# Editing a minibinder against an Oligoflexus monooxygenase family protein

The target was a monooxygenase family protein from Oligoflexus, or possibly one domain of it.

Target sequence: MKETLVQRPDLDKAEHLTLIVGLSCRNLRGFLFMWMNVISFIWATKKAPGCTHILPGVISPFSILLVSYWTSPRDMMRFVKAPAHMRWMQFIYKHPRSLNLFNETYGRPQSANYINSPRGYAGSLKSEQGRDV

Starting binder: SLSRAAKEVLLALNLLFMPGDEDSDYVPIPKADYNGDKLTAEIQEVPKEKLDEYLQEFFDTLEEFLDENED

Predicted starting complex, target first:
Amino acid sequence: MKETLVQRPDLDKAEHLTLIVGLSCRNLRGFLFMWMNVISFIWATKKAPGCTHILPGVISPFSILLVSYWTSPRDMMRFVKAPAHMRWMQFIYKHPRSLNLFNETYGRPQSANYINSPRGYAGSLKSEQGRDV
Amino acid sequence: SLSRAAKEVLLALNLLFMPGDEDSDYVPIPKADYNGDKLTAEIQEVPKEKLDEYLQEFFDTLEEFLDENED
């Protein structure tokens, strides 16, 4: 018997973007920059209008993964112009060999299930009772 | 689902972070333009000291395009 029944949120209600950014260090300059600037970036993203949730992850001391959820491309575009984001743009353009980066944009999930705690995409949606999401 | 304009903007954003030469005084920054509901973008080489100016212009153009063509 399952511990908790999980309701599926309405996946078609709103425009939604899921952004996955992966970073890894190629040299000491990249290592220092990433760790000096990642906390402020996460904080700025959490406070950005339209960002409903961010999930930071540490893969290793040299590699991180950031997943963020956005209600619209317009709000995301406003954030890309924010000082915290531009600081990373400047570094990457000026020192292109210091970090590996991938940036992938996804729409809403095709299907989703949540047990006990709503995380990921569900963290960006209003749903009935947290018990089922 | 995403509007057509939003999809165009996301495709233009794929031009970011084109590989550059660390020793060059220039960086490859996308430049966007639009006419009505048609968005175009292409890479231009810009001086490193103007990086912020050209990036802001690119993003401003994309936001303007969305404002005029979303919905």
């Amino acid at each position: 018997m399952k511990e908790t029944l999980v309701q599926r949120p309405d996946l078609d209600k709103a425009e939604h973007l899921t952004l996955i950014v992966g970073l890894s260090c190629r040299n000491l300059r990249g290592f220092l920059f990433m760790w000096m600037n990642v906390i402020s970036f996460i904080w700025a993203t959490k406070k950005a209008p339209g960002c409903t949730h961010i999930l930071p992850g540490v893969i290793s001391p040299f590699s991180i993964l950031l997943v963020s959820y956005w209600t619209s491309p317009r709000d995301m575009m406003r954030f890309v112009k924010a000082p915290a984001h531009m600081r990373w743009m400047q570094f990457i353009y000026k020192h292109p060999r210091s970090l590996n980066l991938f940036n992938e944009t996804y729409g809403r999930p095709q299907s989703a299930n949540y047990i006990n705690s709503p995380r990921g995409y569900a963290g960006s949606l209003k749903s009935e009772q947290g018990r089922d999401v | 689902s995403l509007s057509r304009a939003a999809k165009e903007v996301l495709l233009a954003l794929n031009l970011l972070f084109m590989p550059g030469d660390e020793d060059s005084d220039y960086v490859p920054i996308p430049k966007a333009d639009y006419n009505g509901d048609k968005l175009t973008a292409e890479i231009q080489e810009v001086p490193k000291e103007k990086l912020d100016e050209y990036l802001q212009e690119f993003f401003d153009t994309l936001e303007e395009f969305l404002d005029e063509n979303e919905d």

All structures and binding outcomes here came from computation, not measurement.

1. A6S/L51I/F59Y edited both binder helices. A6 had touched target P73, L51 met target Q90, Y93 and K94, and F59 lay among target M77, V80, K81, M86 and M89. The mutant ranked higher than the start and became the baseline. S6 and I51 kept the same partners, Y59 gave up M89, and binder D52 and Q56 gained contact with target M86. Better coverage of that methionine may have helped, although no edit was isolated.

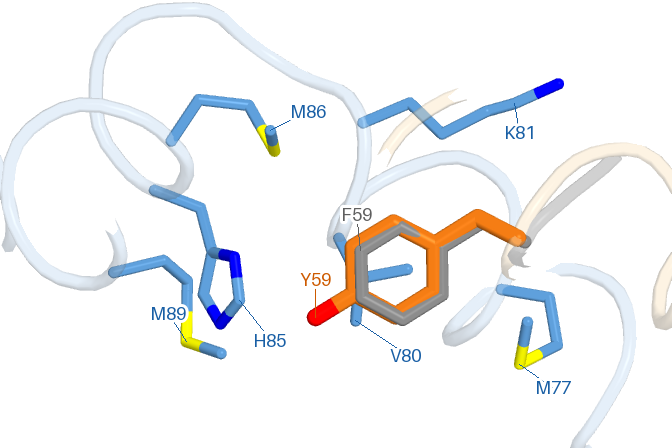
F59Y among target M77, V80, K81, H85, M86 and M89, with the old side chain gray, the new one orange and target residues blue. Here and below, any dashes link polar atoms that lie close in one sampled model; the discussion ignores those that don't recur across predictions.

2. P28L/L55Y replaced a strand proline that grazed target Y93 and a second-helix leucine resting against target M86, M89 and Y93. Binding was predicted to weaken, and the baseline stood. Y55 kept those partners and added hydrogen bonds to target H85 and the V80 backbone, but contacts shifted around binder L16 and F17. The larger ring may have disturbed neighboring packing.

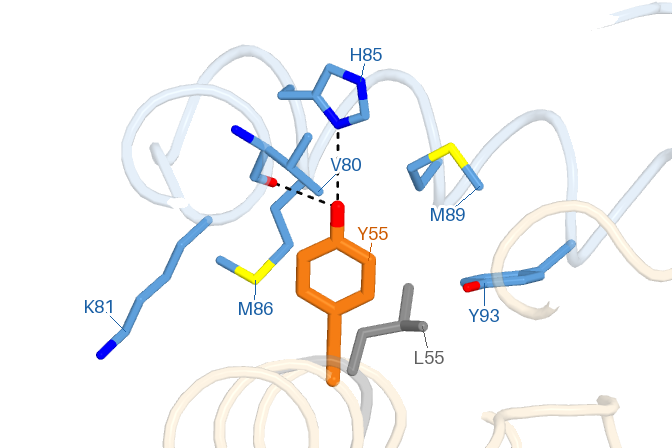
L55Y beside target V80, H85, M86, M89 and Y93.

3. Q56L/E70D changed a second-helix glutamine lying against target K81 and M86, and a tail glutamate near target E15. This mutant came out ahead in the prediction, and both edits were kept. L56 had the same neighbors, D70 still faced a like charge, and binder L66 gained a backbone hydrogen bond with target R74. Leucine plausibly suited the methionine and the hydrocarbon stem of the lysine better than an amide did.

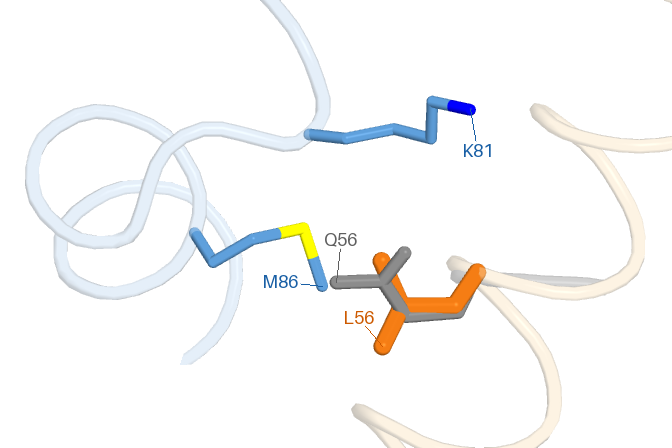
Q56L next to target K81 and M86.

4. V27A/L56Q/Y59F trimmed a strand valine touching target Y93 and reverted two residues that both contacted target K81 and M86. It ranked lower than the baseline. A27 still reached Y93 and F59 regained target M89, but Q56 only brushed its partners and binder D52 lost M86. Thinner coverage of that methionine was a likely cost.

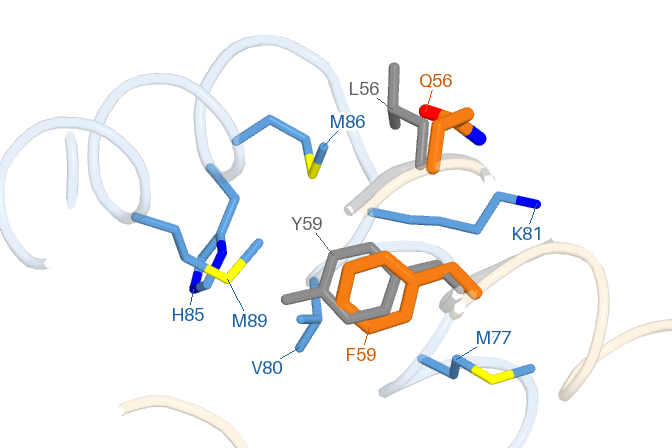
Y59F and L56Q near target M77, V80, K81, M86 and M89.

5. V9A/L16G/D67E altered first-helix contacts with target M77 and M89, along with the salt bridge from binder D67 to target R74. The ranking was essentially unchanged, and the edits were not kept. All three interactions faded, while G16 retained a backbone hydrogen bond with target Y93. Either these side chains were dispensable or new contacts, such as binder L13 with target M76, compensated.

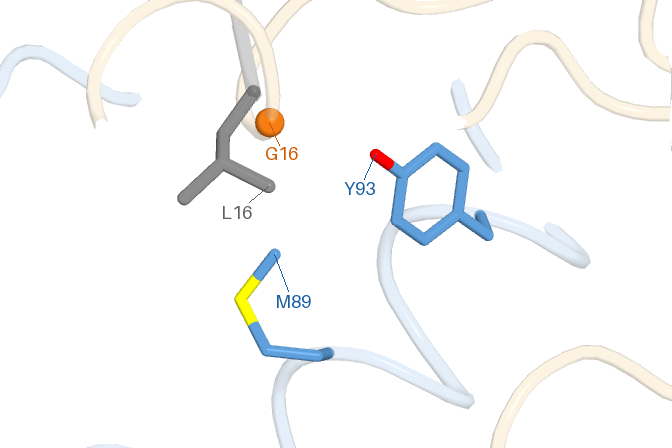
L16G beside target M89 and Y93.

6. L55F/E63D exchanged the leucine against target M86, M89 and Y93 and shortened a second-helix glutamate paired with target R78 and K81. The mutant was predicted to bind far more weakly. F55 lost Y93, and D63 traded R78 for target R74. Together with mutant 2, this suggested that binder position 55 accommodated rings poorly, though the shorter acid may also have contributed.

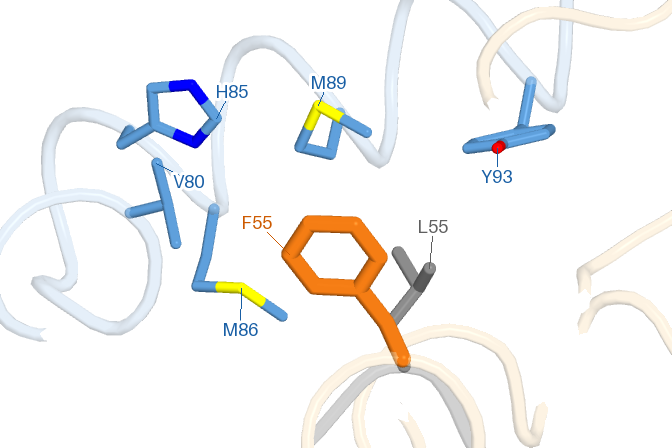
L55F among target V80, H85, M86, M89 and Y93.

7. S6H/E22Y changed the serine beside target P73 and a loop glutamate that formed a salt bridge with target R29 and lay along H95, P96 and R97. It came out behind in the prediction. H6 still met P73, while Y22 leaned against target Y93 and P96 without the salt bridge. A neutral ring was probably a poor substitute for an acid near two arginines.

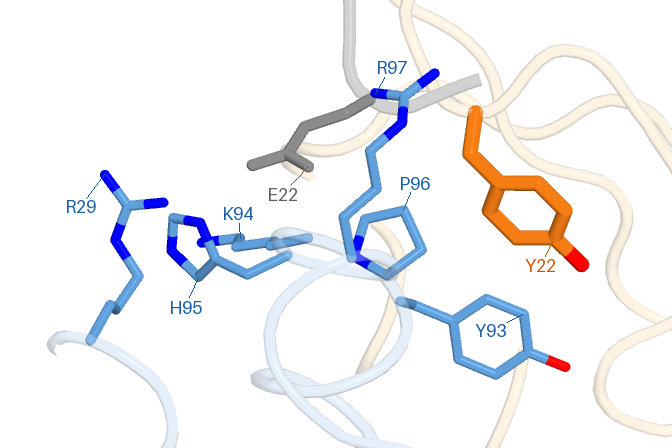
E22Y with target R29 and Y93 through R97.

8. L13Y/L16G/E45Q replaced first-helix leucines touching target M77 and M89, respectively, and a strand glutamate with no lasting target contact. Tighter binding was predicted, and all three edits entered the baseline. Y13 spread across target M76, M77 and V80, binder N14 gained a hydrogen bond to target N103, and G16 kept its backbone bond. Since Q45 stayed off the interface and L16G had appeared in a neutral mutant, the broader hydrophobic contact of Y13 was the likeliest explanation, though it was not tested alone.

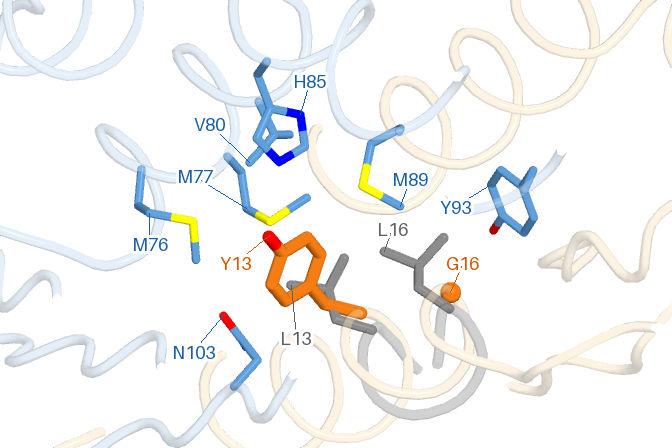
L13Y and L16G near target M76, M77, V80, M89, Y93 and N103.

9. L10A/F17V/D52E shrank two first-helix residues, L10 against target L17 and T105 and F17 against target M89, L101 and N103, and lengthened an aspartate hydrogen-bonded to target Q90. The mutant ranked far lower. A10 scarcely reached T105, V17 kept only L101, and E52 lost Q90. The smaller side chains probably left hydrophobic surface uncovered.

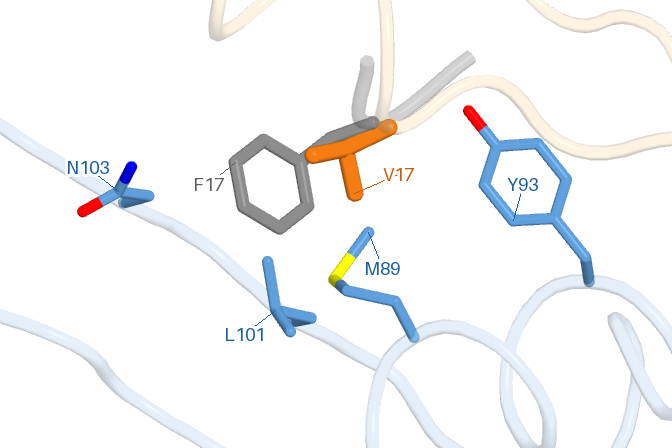
F17V facing target M89, Y93, L101 and N103.

10. L2M/D21E edited a leucine near the N terminus that touched target P73 and a loop aspartate that grazed target P96. The prediction hardly moved, so the baseline stayed. Both new residues made only glancing contacts, and binder E22 lost its hold on target H95 and P96. These peripheral positions seemed tolerant of conservative changes.

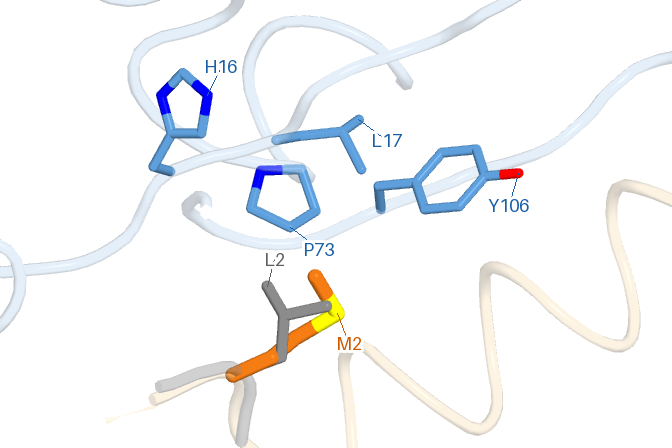
L2M near target H16, L17, P73 and Y106.

11. Y13S/F17Y/D60E changed the tyrosine over target M76, M77 and V80, the phenylalanine by target M89, L101 and N103, and a second-helix aspartate paired with target K81. The edits were predicted to weaken binding. Y17 formed a hydrogen bond to N103, but binder N14 lost its own, S13 fell out of contact and E60 made no salt bridge. One new polar bond apparently could not repay these losses.

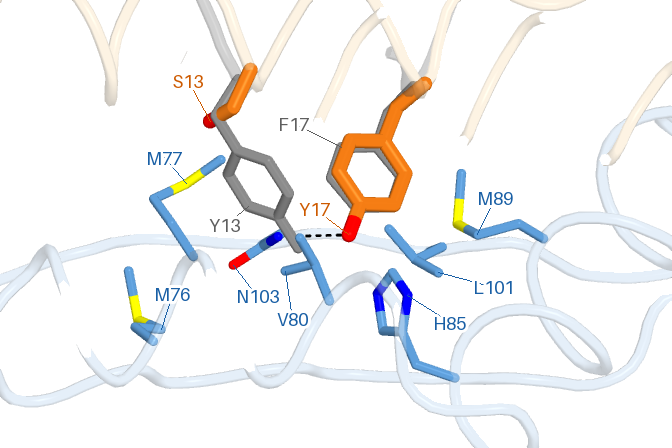
F17Y and Y13S with target M76, M77, V80, M89, L101 and N103.

12. M18V/V27A/D52Y altered a loop methionine grazing target Y93, the strand valine against that same ring, and the aspartate by target M86 and Q90. It ranked about level with the baseline and was not adopted. A27 kept Y93, Y52 kept both neighbors without the Q90 hydrogen bond, and binder K48 reached target K94. The lost bond therefore appeared minor or replaceable.

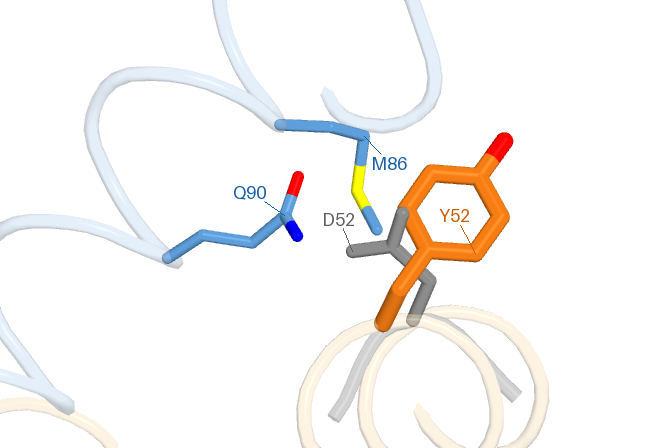
D52Y beside target M86 and Q90.

13. L10Y/Y59H/L66M replaced the leucine against target L17 and T105, the tyrosine over target V80, K81, H85 and M86, and a second-helix leucine by target R74. This mutant came out far behind in the prediction. Y10 added contacts, including hydrogen bonds to the backbone of target P73 and M77, and M66 reached P73, but H59 lost H85 and M86. That loss, or crowding by Y10, may have outweighed the additions.

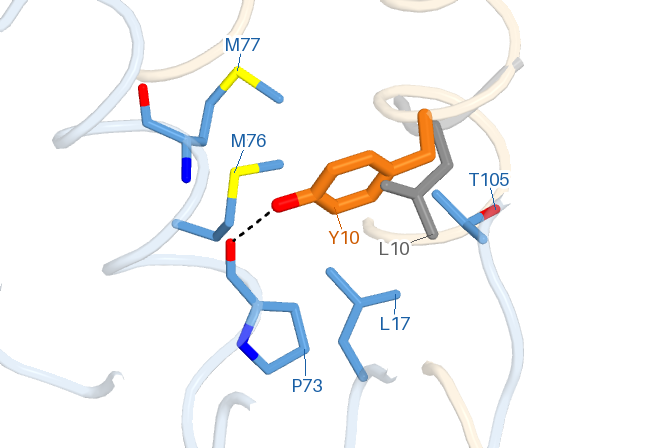
L10Y among target L17, P73, M76, M77 and T105.

14. D23V/V27T changed a loop aspartate at the edge of target R97 and the valine against target Y93. Predicted binding was much weaker. V23 had no lasting contact, while T27 stayed on Y93 and hydrogen-bonded to its backbone. Elsewhere, binder Y13 lost target M77. Removing a negative charge near R97 may have mattered, but the contacts did not explain so large a drop.

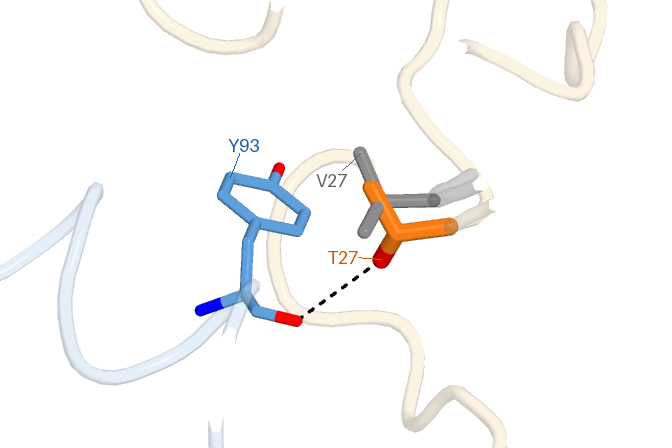
V27T next to target Y93.

15. L2M/Y59M/D67Q edited the leucine by target P73, the tyrosine spanning target V80, K81, H85 and M86, and the aspartate paired with target R74. It ranked far lower than the baseline. M2 shifted to target L17, M59 lost H85 and M86, and Q67 made no salt bridge. Because L2M and loss of that bridge had each occurred in neutral mutants, the missing ring was the likeliest cause.

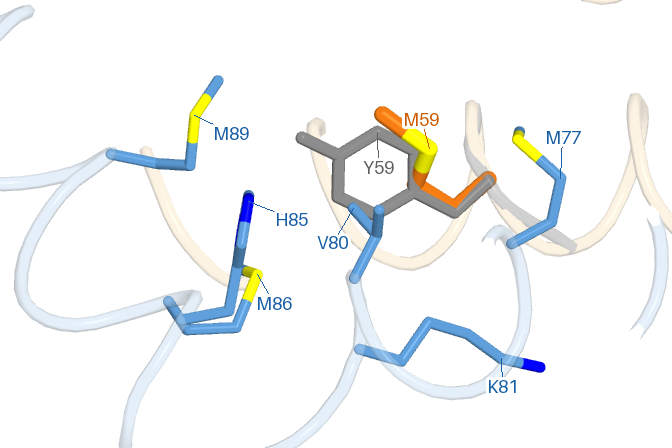
Y59M with target M77, V80, K81, H85, M86 and M89.

16. D23F/I51P/Y59V replaced the aspartate near target R97, the isoleucine against target Q90, Y93 and K94, and the same tyrosine over target V80, K81, H85 and M86. The mutant was predicted to bind much more weakly. F23 found no stable partner, P51 only grazed Y93, and V59 reached target M77 but missed H85 and M86. Lost packing probably contributed, and proline may also have distorted the second helix.

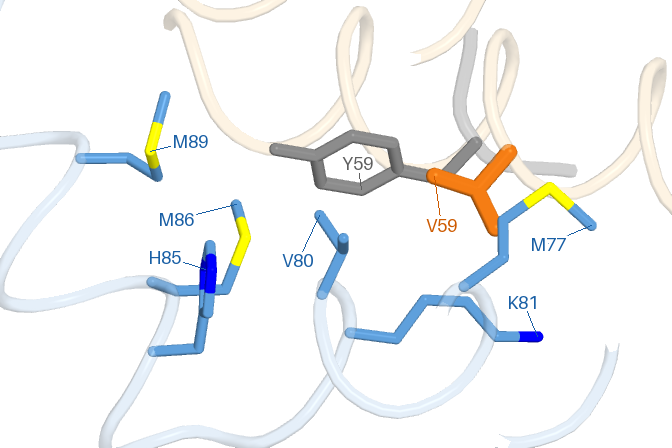
Y59V among target M77, V80, K81, H85, M86 and M89.

17. L10A/E22A truncated the leucine against target L17 and T105 and the glutamate bonded to target R29, H95 and the R97 backbone. It came out behind in the prediction. A10 kept only T105, and A22 touched target P96 and R97 without any polar bonds. As in mutant 9, binder Y13 lost target M76 and M77, suggesting that L10 helped seat the first helix.

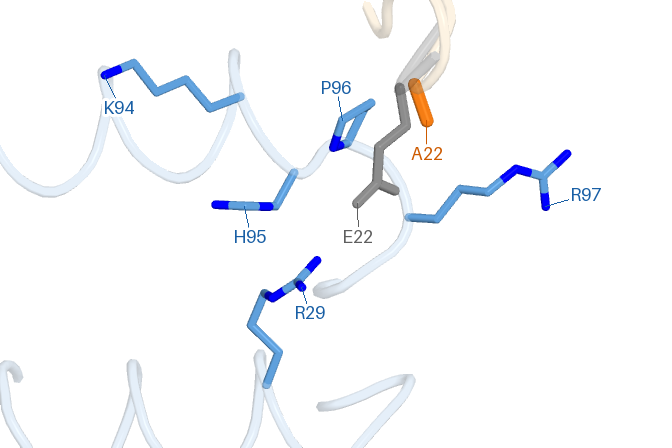
E22A with target R29 and K94 through R97.

The best design was mutant 8, which ranked far higher than the start and carried A6S/L13Y/L16G/E45Q/L51I/Q56L/F59Y/E70D.

Final binder: SLSRASKEVLLAYNLGFMPGDEDSDYVPIPKADYNGDKLTAEIQQVPKEKIDEYLLEFYDTLEEFLDENDD

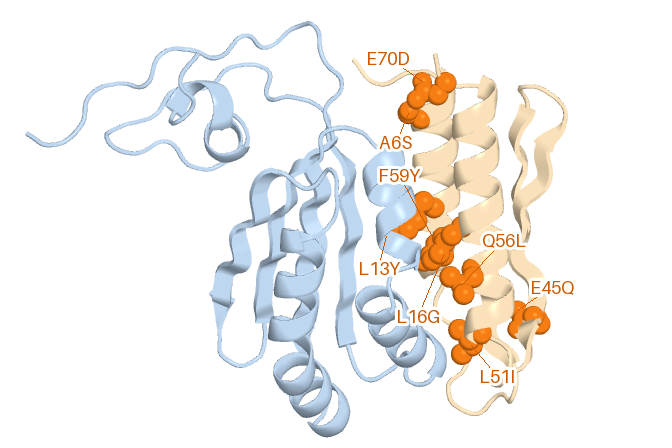
The final complex, with the target pale blue, the binder pale orange and side chains that differ from the start as orange spheres.

The predictions favored a binder whose two helices covered the methionine-rich surface of target M76, M77, M86 and M89. On the first helix this meant leucine at 10, tyrosine at 13 and phenylalanine at 17. On the second it meant an aliphatic residue at 51, leucines at 55 and 56, and tyrosine at 59 reaching target H85 and M86. Around this core, the favored designs kept acids facing basic target residues: binder E22 by R29, D23 near R97, and D60 and E63 by K81. Binder positions 2, 9, 16, 52 and 67 seemed more forgiving.

The predictions disfavored mutants with a ring at binder position 55, any tested replacement of Y59, alanine or tyrosine at 10, small residues at 13 or 17, proline at 51, or no acid at 22 or 23. Because edits always came in groups, each preference remained an inference. Added hydrogen bonds repeatedly failed to rescue mutants that had lost packing or charge elsewhere.